# Mutating an antibody Fv against LAMTOR4 from Anaeramoeba flamelloides

The starting design was an antibody Fv that laid its long CDR-H3 loop between a helix and a strand of its target. That target was late endosomal/lysosomal adaptor and MAPK and MTOR activator 4 (LAMTOR4) from Anaeramoeba flamelloides, or possibly one domain of it.

Target sequence: MTDWLNESVVKHQSGYLILDKESGKIERASGELEKNKEEIASILYKMTQEVNGFISSLSEDFKRIEVNVGKKTFLIATNSEKIIVIQKK

Starting Fv: VH: EVQLVESGGGLVQPGGSLRLSCAASGFTISDYRIHWVRQAPGKGLEWVASIDQDYGTISYADSVKGRFTISADTSKNTAYLQMNSLRAEDTAVYYCARRLGLTIIGIRGTYTINRFYWGQGTLVTVSS VL: DIQMTQSPSSLSASVGDRVTITCRASQSIGNSLAWYQQKPGKAPKLLIYSASSLASGVPSRFSGSRSGTDFTLTISSLQPEDFATYYCQQYYSYPWTFGQGTKVEIK

Computed backbone of the complex, before any changes:
């Protein structure tokens, strides 16, 4: 788990997804992200791969991705095994 | 996959009206600002209008204010451009477009990826 | 409104040539500048965003740079498929504004 996934972030979320990093399969879904979870997981898996390519080309690593879709904010982080998605309140 | 498909173009006389549609798939249209951009034959690209349904914000280029109305229907996942009082200079291919920006918080700094998605365009010809 | 002044309006080049196209913004836009390629009858295709970041699937012969309000698109070795019209676009503020275009033609 990344250092930014602290108690405050977890308390102020409306949904989350946990995906297997290698396969993109959903391991857990909760809250608002349970609806359409398969479609959302597919999109986020592909997006994470693109971000990894981009950030690696800069000899960098990333802590998280922040994306705003309408009024919703999503936070996406990875570790060695998982992709973690949090929808903020 | 994200797609935008324009329709409703055609031949219309000066002073006439036409409504263009931008059908969205692969995303919910109210979640993104939708833009109309046009290109007159042999000319460059000109932004026309945009709508952000979630924030309720609409903007128009000065060249079309008062004559064009942008709207969206979430139930049909479609944006519209109502064009009234058409003039010869409105002759163009009309594209709808969407932007997605991603913010990446890195170790050394903050980075941005931007994606722009365009439809295939629909031709509007304003001629006597 | 932010005016984008693009030059040249056209150029003739041979396969293998290095091609440089410039845009100037009438005021600061930071790095909020995109470059597009457009072929006849088709929608614009994104090449560069954020002034210098290469879009997915775009060949590495394309590059972008910024110096203040001056922006440059470079094609390091022109290929047959690169004969097209190129546009810059600022997306710093609305309205979005575009350069007038640069037509790259076979010599």
């Amino acid at each position: 788990m990344t250092d930014w996934l602290n108690e405050s972030v977890v308390k102020h979320q409306s949904g989350y997804l946990i995906l297997d990093k290698e396969s993109g399969k959903i391991e857990r879904a909760s809250g608002e992200l349970e609806k359409n979870k398969e479609e959302i997981a597919s999109i986020l898996y592909k997006m994470t791969q693109e971000v990894n390519g981009f950030i690696s080309s800069l000899s960098e690593d990333f802590k998280r991705i922040e994306v705003n879709v309408g009024k919703k904010t999503f936070l996406i982080a990875t570790n060695s095994e998982k992709i973690i998605v949090i929808q903020k309140k | 996959e994200v797609q935008l498909v324009e329709s409703g173009g055609g031949l219309v006389q000066p002073g006439g009206s036409l409504r263009l549609s931008c059908a969205a798939s692969g995303f919910t249209i109210s979640d993104y600002r939708i833009h109309w951009v046009r290109q007159a034959p042999g000319k460059g690209l000109e932004w026309v209008a945009s709508i952000d349904q979630d924030y309720g914000t609409i903007s128009y280029a000065d060249s079309v204010k008062g004559r064009f109305t942008i709207s969206a229907d979430t139930s049909k996942n479609t944006a519209y451009l109502q064009m009234n009082s058409l003039r010869a200079e409105d002759t163009a291919v009309y594209y709808c477009a969407r932007r997605l920006g991603l913010t990446i918080i890195g170790i050394r700094g903050t980075y941005t990826i931007n994606r722009f998605y365009w439809g295939q365009g629909t031709l509007v010809t304003v001629s006597s | 409104d932010i005016q984008m002044t693009q030059s040249p309006s056209s150029l003739s080049a041979s396969v293998g040539d290095r091609v440089t196209i410039t845009c100037r913004a009438s005021q600061s836009i930071g790095n909020s500048l995109a470059w597009y390629q457009q072929k006849p009858g088709k929608a614009p295709k994104l090449l560069i965003y954020s002034a210098s970041s290469l879009a997915s699937g775009v060949p590495s012969r394309f590059s972008g740079s910024r110096s203040g309000t001056d922006f440059t698109l470079t094609i390091s070795s022109l290929q047959p498929e690169d004969f097209a019209t190129y546009y810059c676009q600022q997306y710093y503020s609305y309205p979005w504004t575009f350069g007038q275009g640069t037509k790259v033609e076979i010599k």

Residues are numbered sequentially along each chain, without an antibody numbering scheme. Every structure and binding effect here is a computed estimate, not a measurement.

Heavy-chain T103, I105 and I107 made backbone hydrogen bonds along the target's D61 to E66 stretch, while L102, I104, Y111 and I113 covered a hydrophobic surface that included target M47, V51 and F54. Heavy-chain R108 and R115 formed salt bridges with target E60 and E50, respectively. CDR-H1 and CDR-H2 sat against target V69, G70 and K71.

Each step mutated the best design so far, called the reference, and was judged against it.

## Step 1: heavy-chain I113K

With I113K in CDR-H3, the Fv was predicted to be a much poorer binder than the reference. The isoleucine had rested on target V51 and F54, and the variant could not be placed reliably. A charged amine was presumably a bad match for that nonpolar patch.

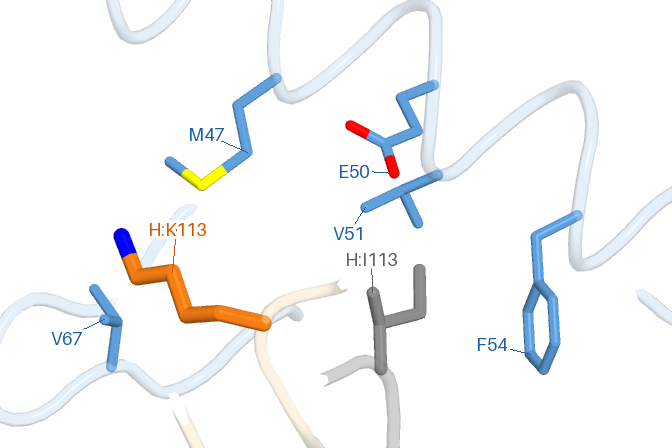
Heavy-chain I113K laid onto the reference pose near target E50, V51 and F54, with the old side chain gray, the new one orange and target residues blue. In every panel, a dashed line is a polar contact in that particular model; some don't hold up in repeat predictions, and the text doesn't count them.

## Step 2: heavy-chain G109Y

When G109Y was introduced, the predicted result was a severe impairment. This CDR-H3 glycine had only grazed target E60, so the old contacts do not explain why the variant had no dependable pose. The loop may have needed glycine's small size or backbone freedom.

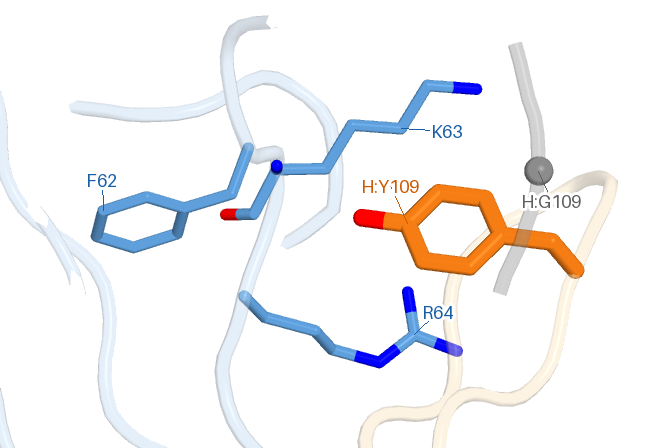
Heavy-chain G109Y laid onto the reference pose, with target F62, K63 and R64.

## Step 3: heavy-chain G106P

For G106P, the computed verdict was strongly unfavorable. The glycine had skimmed target E60 through K63, and with proline the binding arrangement became uncertain. Proline restricts the backbone and lacks an amide hydrogen, which could have disturbed the hydrogen bonding of its CDR-H3 neighbors.

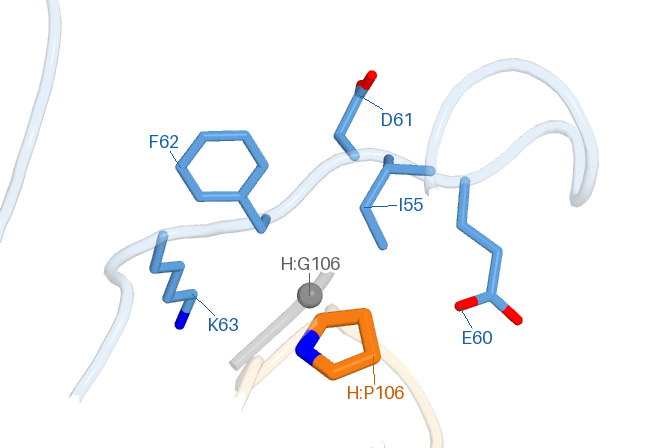
Heavy-chain G106P beside target E60, D61, F62 and K63.

## Step 4: heavy-chain I104P

In the I104P variant, predicted binding deteriorated sharply. I104 had reached target V51, F54, I55 and F62, and no convincing complex emerged without it. Proline probably both gave up that hydrophobic reach and kinked CDR-H3 where it followed the target strand.

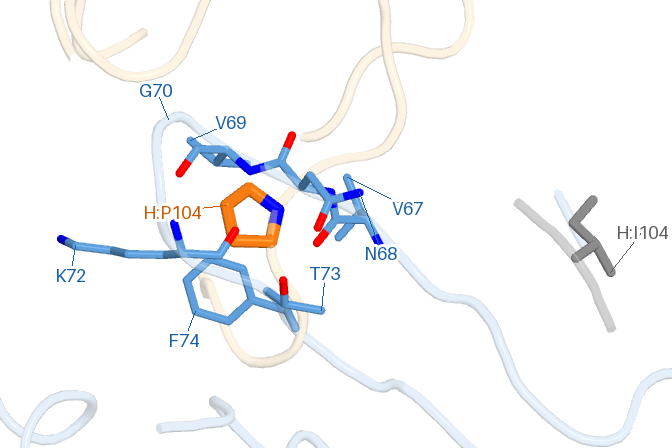
Heavy-chain I104P laid onto the reference pose, with target V67, N68, V69 and G70.

## Step 5: heavy-chain D31Y

D31Y in CDR-H1 gave a poorer predicted binder. The aspartate had leaned on target V69 and shared a backbone hydrogen bond with target G70. The variant's placement was unreliable, perhaps because a bulky ring did not fit so close to the target backbone.

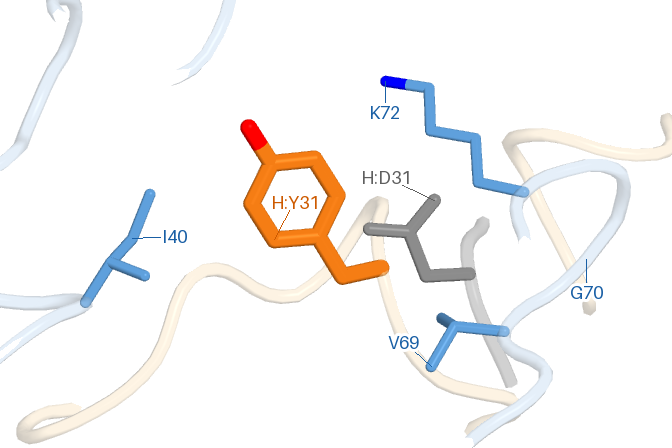
Heavy-chain D31Y near target I40, V69 and G70.

## Step 6: heavy-chain G26A, Y55F and I104Y

Introducing G26A, Y55F and I104Y together was predicted to impair binding greatly. G26 had brushed target E39, Y55 had lain against target K71, and I104 had filled the hydrophobic patch around target F54. No trustworthy pose remained. An oversized tyrosine at 104 is a plausible cause, but the mutations were not separated.

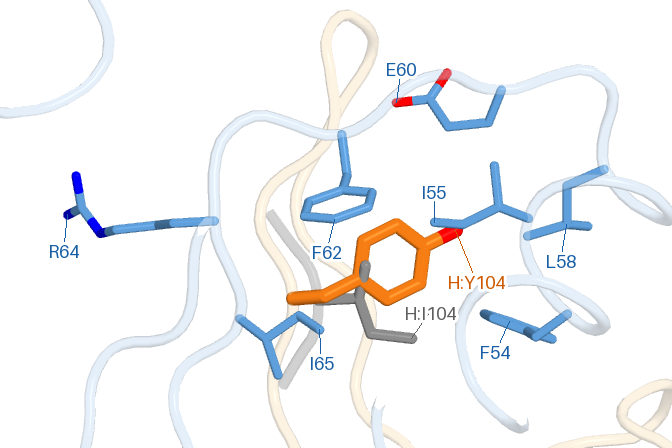
Heavy-chain I104Y among target F54, I55, L58, F62 and I65.

## Step 7: heavy-chain D54S

Looking at D54S in CDR-H2, the computed verdict was favorable, and the variant became the reference. Like the aspartate, serine sat against target G70 and hydrogen-bonded through its backbone to target K71. Unchanged contacts leave the gain unexplained, though a small neutral residue may be easier to shield from water.

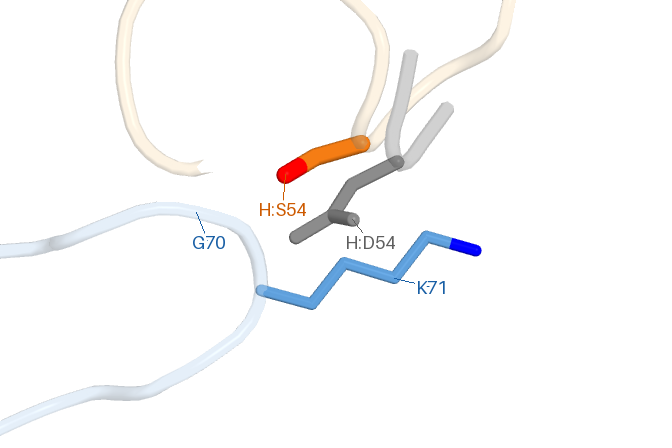
Heavy-chain D54S beside target G70 and K71.

## Step 8: heavy-chain G106S

For the G106S variant, modelled binding deteriorated, so the glycine stayed. Serine touched and hydrogen-bonded to target E60, which glycine had only skimmed. However, neighboring heavy-chain I107 lost its backbone hydrogen bonds to target E60 and D61, along with its packing on D61. In this loop, the new bond apparently cost more than it returned.

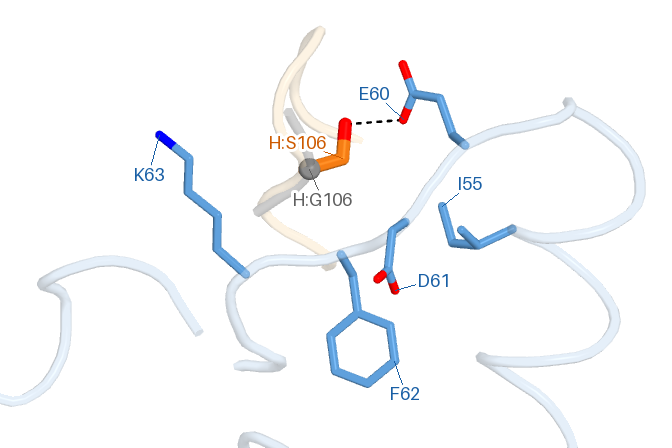
Heavy-chain G106S with target E60, D61, F62 and K63.

## Step 9: light-chain Y49F

Y49F in the light-chain framework was predicted to be on par with the reference and was not carried forward. Removing the hydroxyl turned a glancing contact with target F54 into proper packing, and light-chain S53 also met that residue. These additions seemed to count for little.

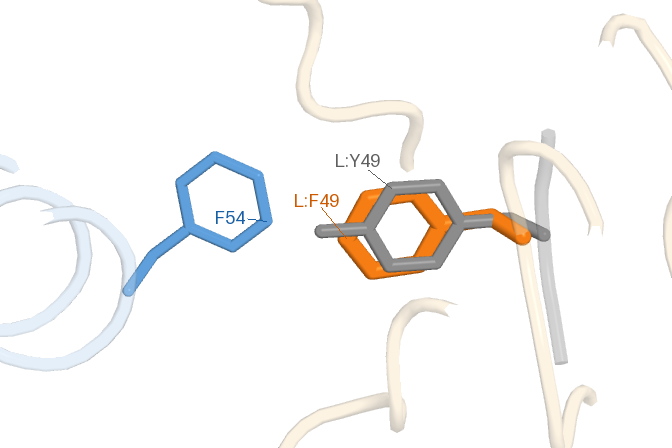
Light-chain Y49F next to target F54.

## Step 10: heavy-chain L102F and I107K, light-chain Y49F

When heavy-chain L102F and I107K were combined with light-chain Y49F, the prediction was an improvement, and all three entered the reference.

Leucine 102 had touched target M47 and V67. The larger phenylalanine also reached target V51 and I65, spanning helix and strand. K107 kept the backbone bonds of I107 and gave up packing on target K63, but added a salt bridge to target D61. Light-chain F49 only grazed target E50.

Elsewhere in the heavy chain, T28 and G109 gained backbone hydrogen bonds to target E39 and E60, respectively, while Y55 left target K71. Fuller packing and charge pairing could both have helped, and neither can be credited alone.

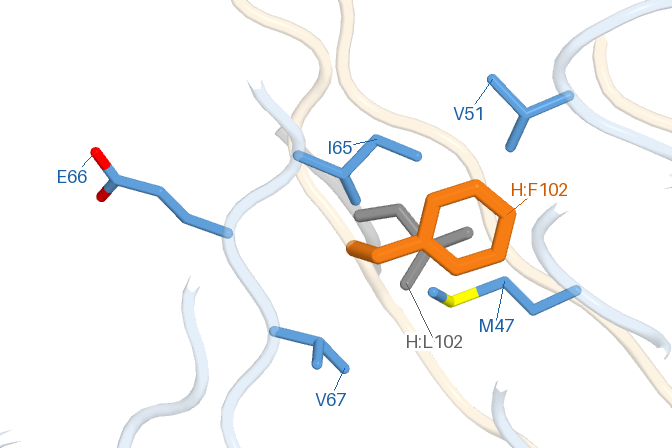
Heavy-chain L102F with target M47, V51, I65 and V67.

## Step 11: heavy-chain T28I

The computed verdict on T28I in CDR-H1 was unfavorable. Threonine's backbone had hydrogen-bonded to target E39, whereas isoleucine made no lasting contact. A larger, nonpolar side chain may have kept the loop from settling beside the carboxylate.

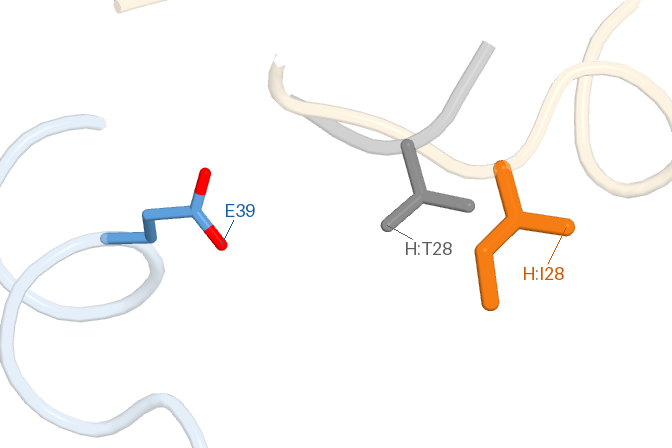
Heavy-chain T28I near target E39.

## Step 12: heavy-chain G106S

With G106S on the updated reference, predicted binding improved, and the serine was kept. In place of glycine's fleeting contacts, it nestled against target L58 and D61, without the bond to E60 seen in step 8.

The surrounding heavy chain adjusted too. L100 met target M47, R108 met target D61, and Y117 hydrogen-bonded to target E50. In exchange, I104 left target I55, and K107 and R108 lost hydrogen bonds to target E60 and L58, respectively. The same mutation had now gone both ways, suggesting that its value depended on the neighbors changed in step 10.

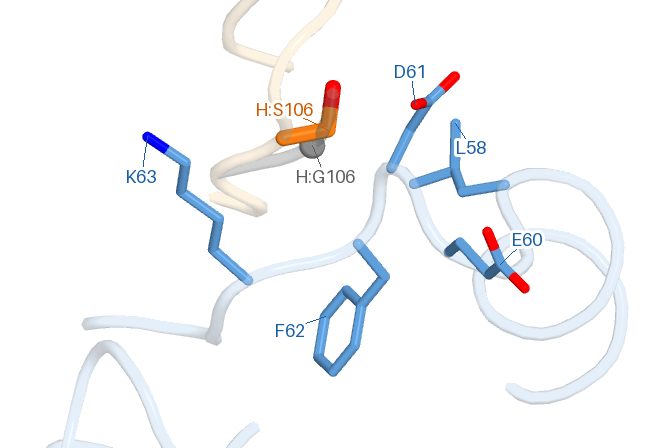
Heavy-chain G106S beside target L58, E60 and D61.

## Step 13: heavy-chain R98Y

R98Y, at the base of CDR-H3, made a far poorer predicted binder. Arginine had only brushed target I43, and tyrosine held no contact. Heavy-chain T28 lost its hydrogen bonds to target E39, while S106 and R108 picked up contacts with target E60. The arginine may have supported the loops' shape more than it gripped the target.

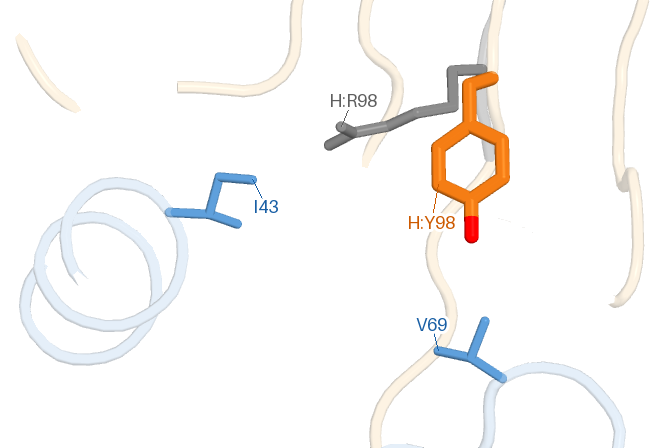
Heavy-chain R98Y with target I43 and V69.

## Step 14: heavy-chain R99E

Introducing R99E was expected to impair binding. Neither side chain touched the target consistently, but adjacent heavy-chain L100 lost its contact with target M47. The charge reversal perhaps unsettled the base of CDR-H3, or was unwelcome facing a site with several acidic residues.

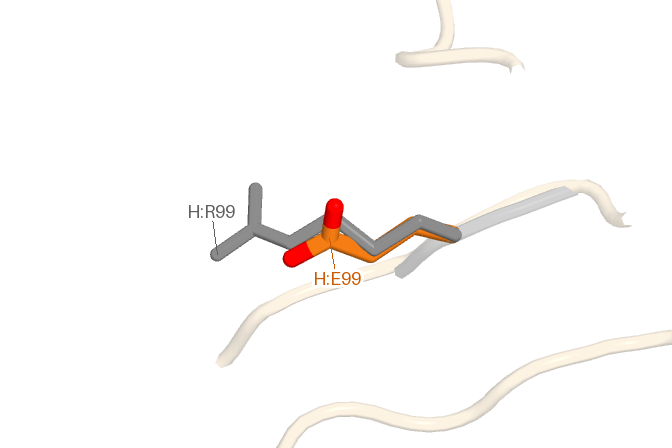
Heavy-chain R99E, with no target residue near enough to draw.

## Step 15: heavy-chain L100S

For L100S, the modelled verdict was strongly unfavorable. Leucine had covered target M47 and V67, and the short, polar serine reached neither. Heavy-chain T28 again let go of target E39. New contacts at the CDR-H3 tip apparently could not replace this hydrophobic support.

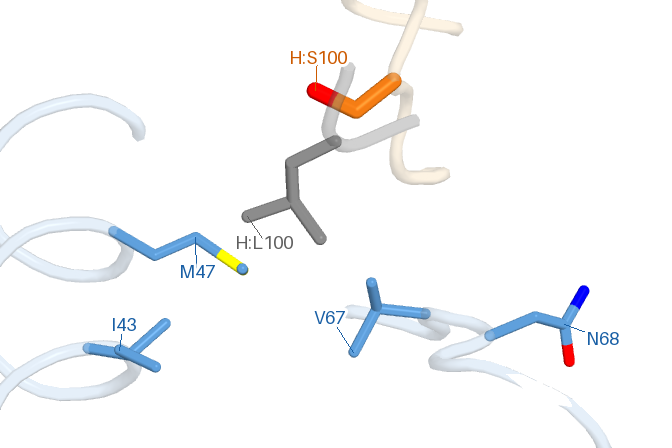
Heavy-chain L100S near target I43, M47 and V67.

## Step 16: heavy-chain F102G

In the F102G variant, computed binding deteriorated. The ring's packing against target M47, V51, I65 and V67 dwindled to glancing contacts, and heavy-chain Y117 lost its bond to target E50. Heavy-chain I113 moved onto target M47, but the result still suggested that position 102 needed nonpolar bulk.

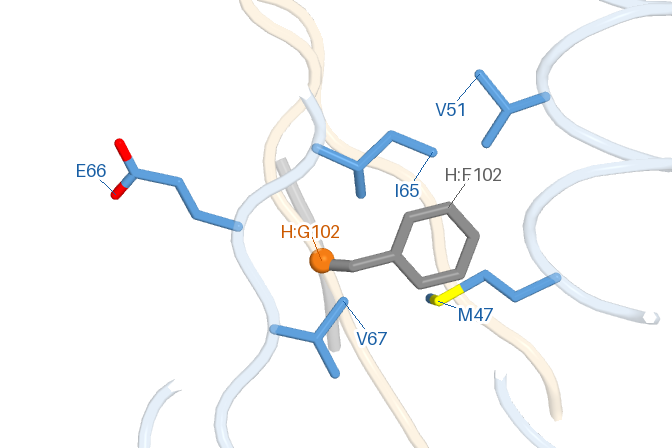
Heavy-chain F102G with target M47, V51, I65 and V67.

## Step 17: heavy-chain S54I, Y111L and I113L

S54I, Y111L and I113L together gave a poorer predicted binder. Heavy-chain I54 added target K71 to serine's contact with G70. L111 kept target F54 but lost the tyrosine's reach to L58. L113 touched target F54, whereas I113 by now had no persistent contact.

Target E50 gained light-chain contacts but lost its bond to heavy-chain Y117. These trades do not reveal which mutation was responsible.

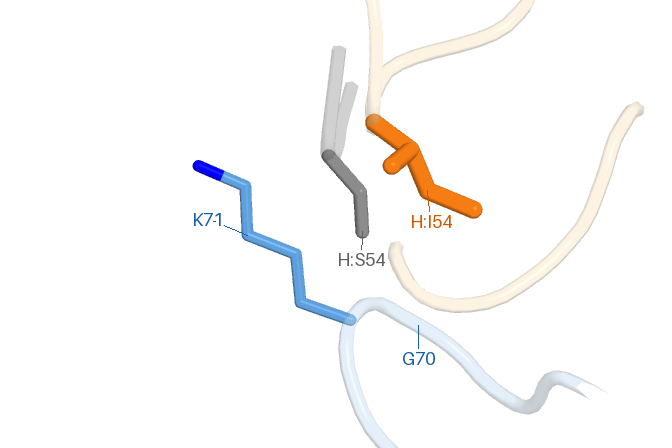
Heavy-chain S54I beside target G70 and K71.

## Step 18: heavy-chain T28S

When T28S was introduced, the prediction was a large impairment. In this reference, threonine bonded to target E39 through both backbone and side chain. Serine kept only the backbone bond, despite having a hydroxyl. Farther away, heavy-chain L100, I105 and S106 lost packing on target M47, K63 and L58, respectively.

Since isoleucine had also fared worse here, the position may need both a hydroxyl and a branched shape to hold it in place.

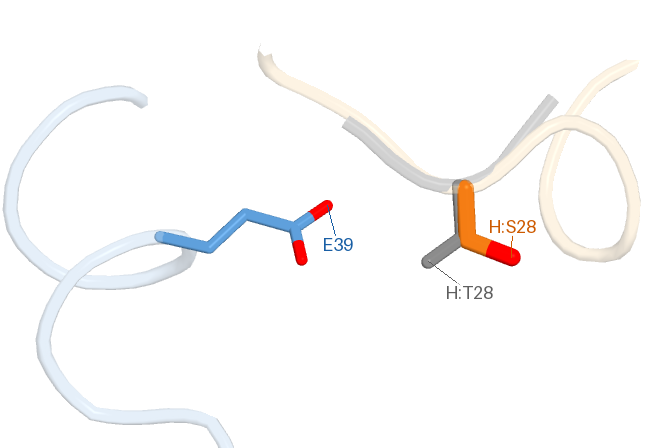
Heavy-chain T28S next to target E39.

## The final design

The best design overall came from step 12. It carried heavy-chain D54S, L102F, G106S and I107K, plus light-chain Y49F. It was predicted to bind far better than the start, with a confidently modelled interface.

Final Fv: VH: EVQLVESGGGLVQPGGSLRLSCAASGFTISDYRIHWVRQAPGKGLEWVASIDQSYGTISYADSVKGRFTISADTSKNTAYLQMNSLRAEDTAVYYCARRLGFTIISKRGTYTINRFYWGQGTLVTVSS VL: DIQMTQSPSSLSASVGDRVTITCRASQSIGNSLAWYQQKPGKAPKLLIFSASSLASGVPSRFSGSRSGTDFTLTISSLQPEDFATYYCQQYYSYPWTFGQGTKVEIK

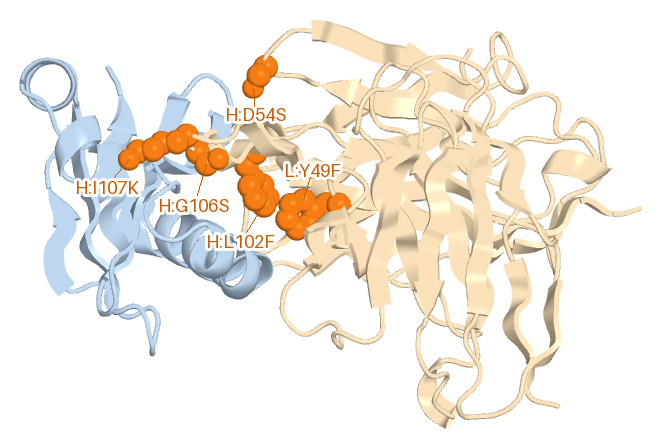
The final complex, with the target pale blue, the Fv pale orange and side chains that differ from the start as orange spheres.

## What this target wants from a binder

The predictions favored hydrophobic side chains between the target's helix and strand. Heavy-chain L100 and F102 covered target M47 and V67, I104 met target V51, F54 and F62, and Y111 lay over target F54 and L58. Alongside them, heavy-chain T103, I105 and K107 paired backbone to backbone with the target's D61 to E66 stretch.

Around that core, the favored design offered polar partners to the target's acids. Heavy-chain T28 bonded to E39, R115 and Y117 engaged E50, and R108 held the final salt bridge to D61, with K107 packed beside it. Small residues suited heavy-chain 54, 106 and 109, although serine at 106 helped only in the later background.

In the heavy chain, the predictions argued against proline at 104 or 106, tyrosine at 31 or 109, lysine at 113, and stripping bulk from 100 or 102. They also favored keeping T28, along with R98 and R99, which mattered despite hardly meeting the target.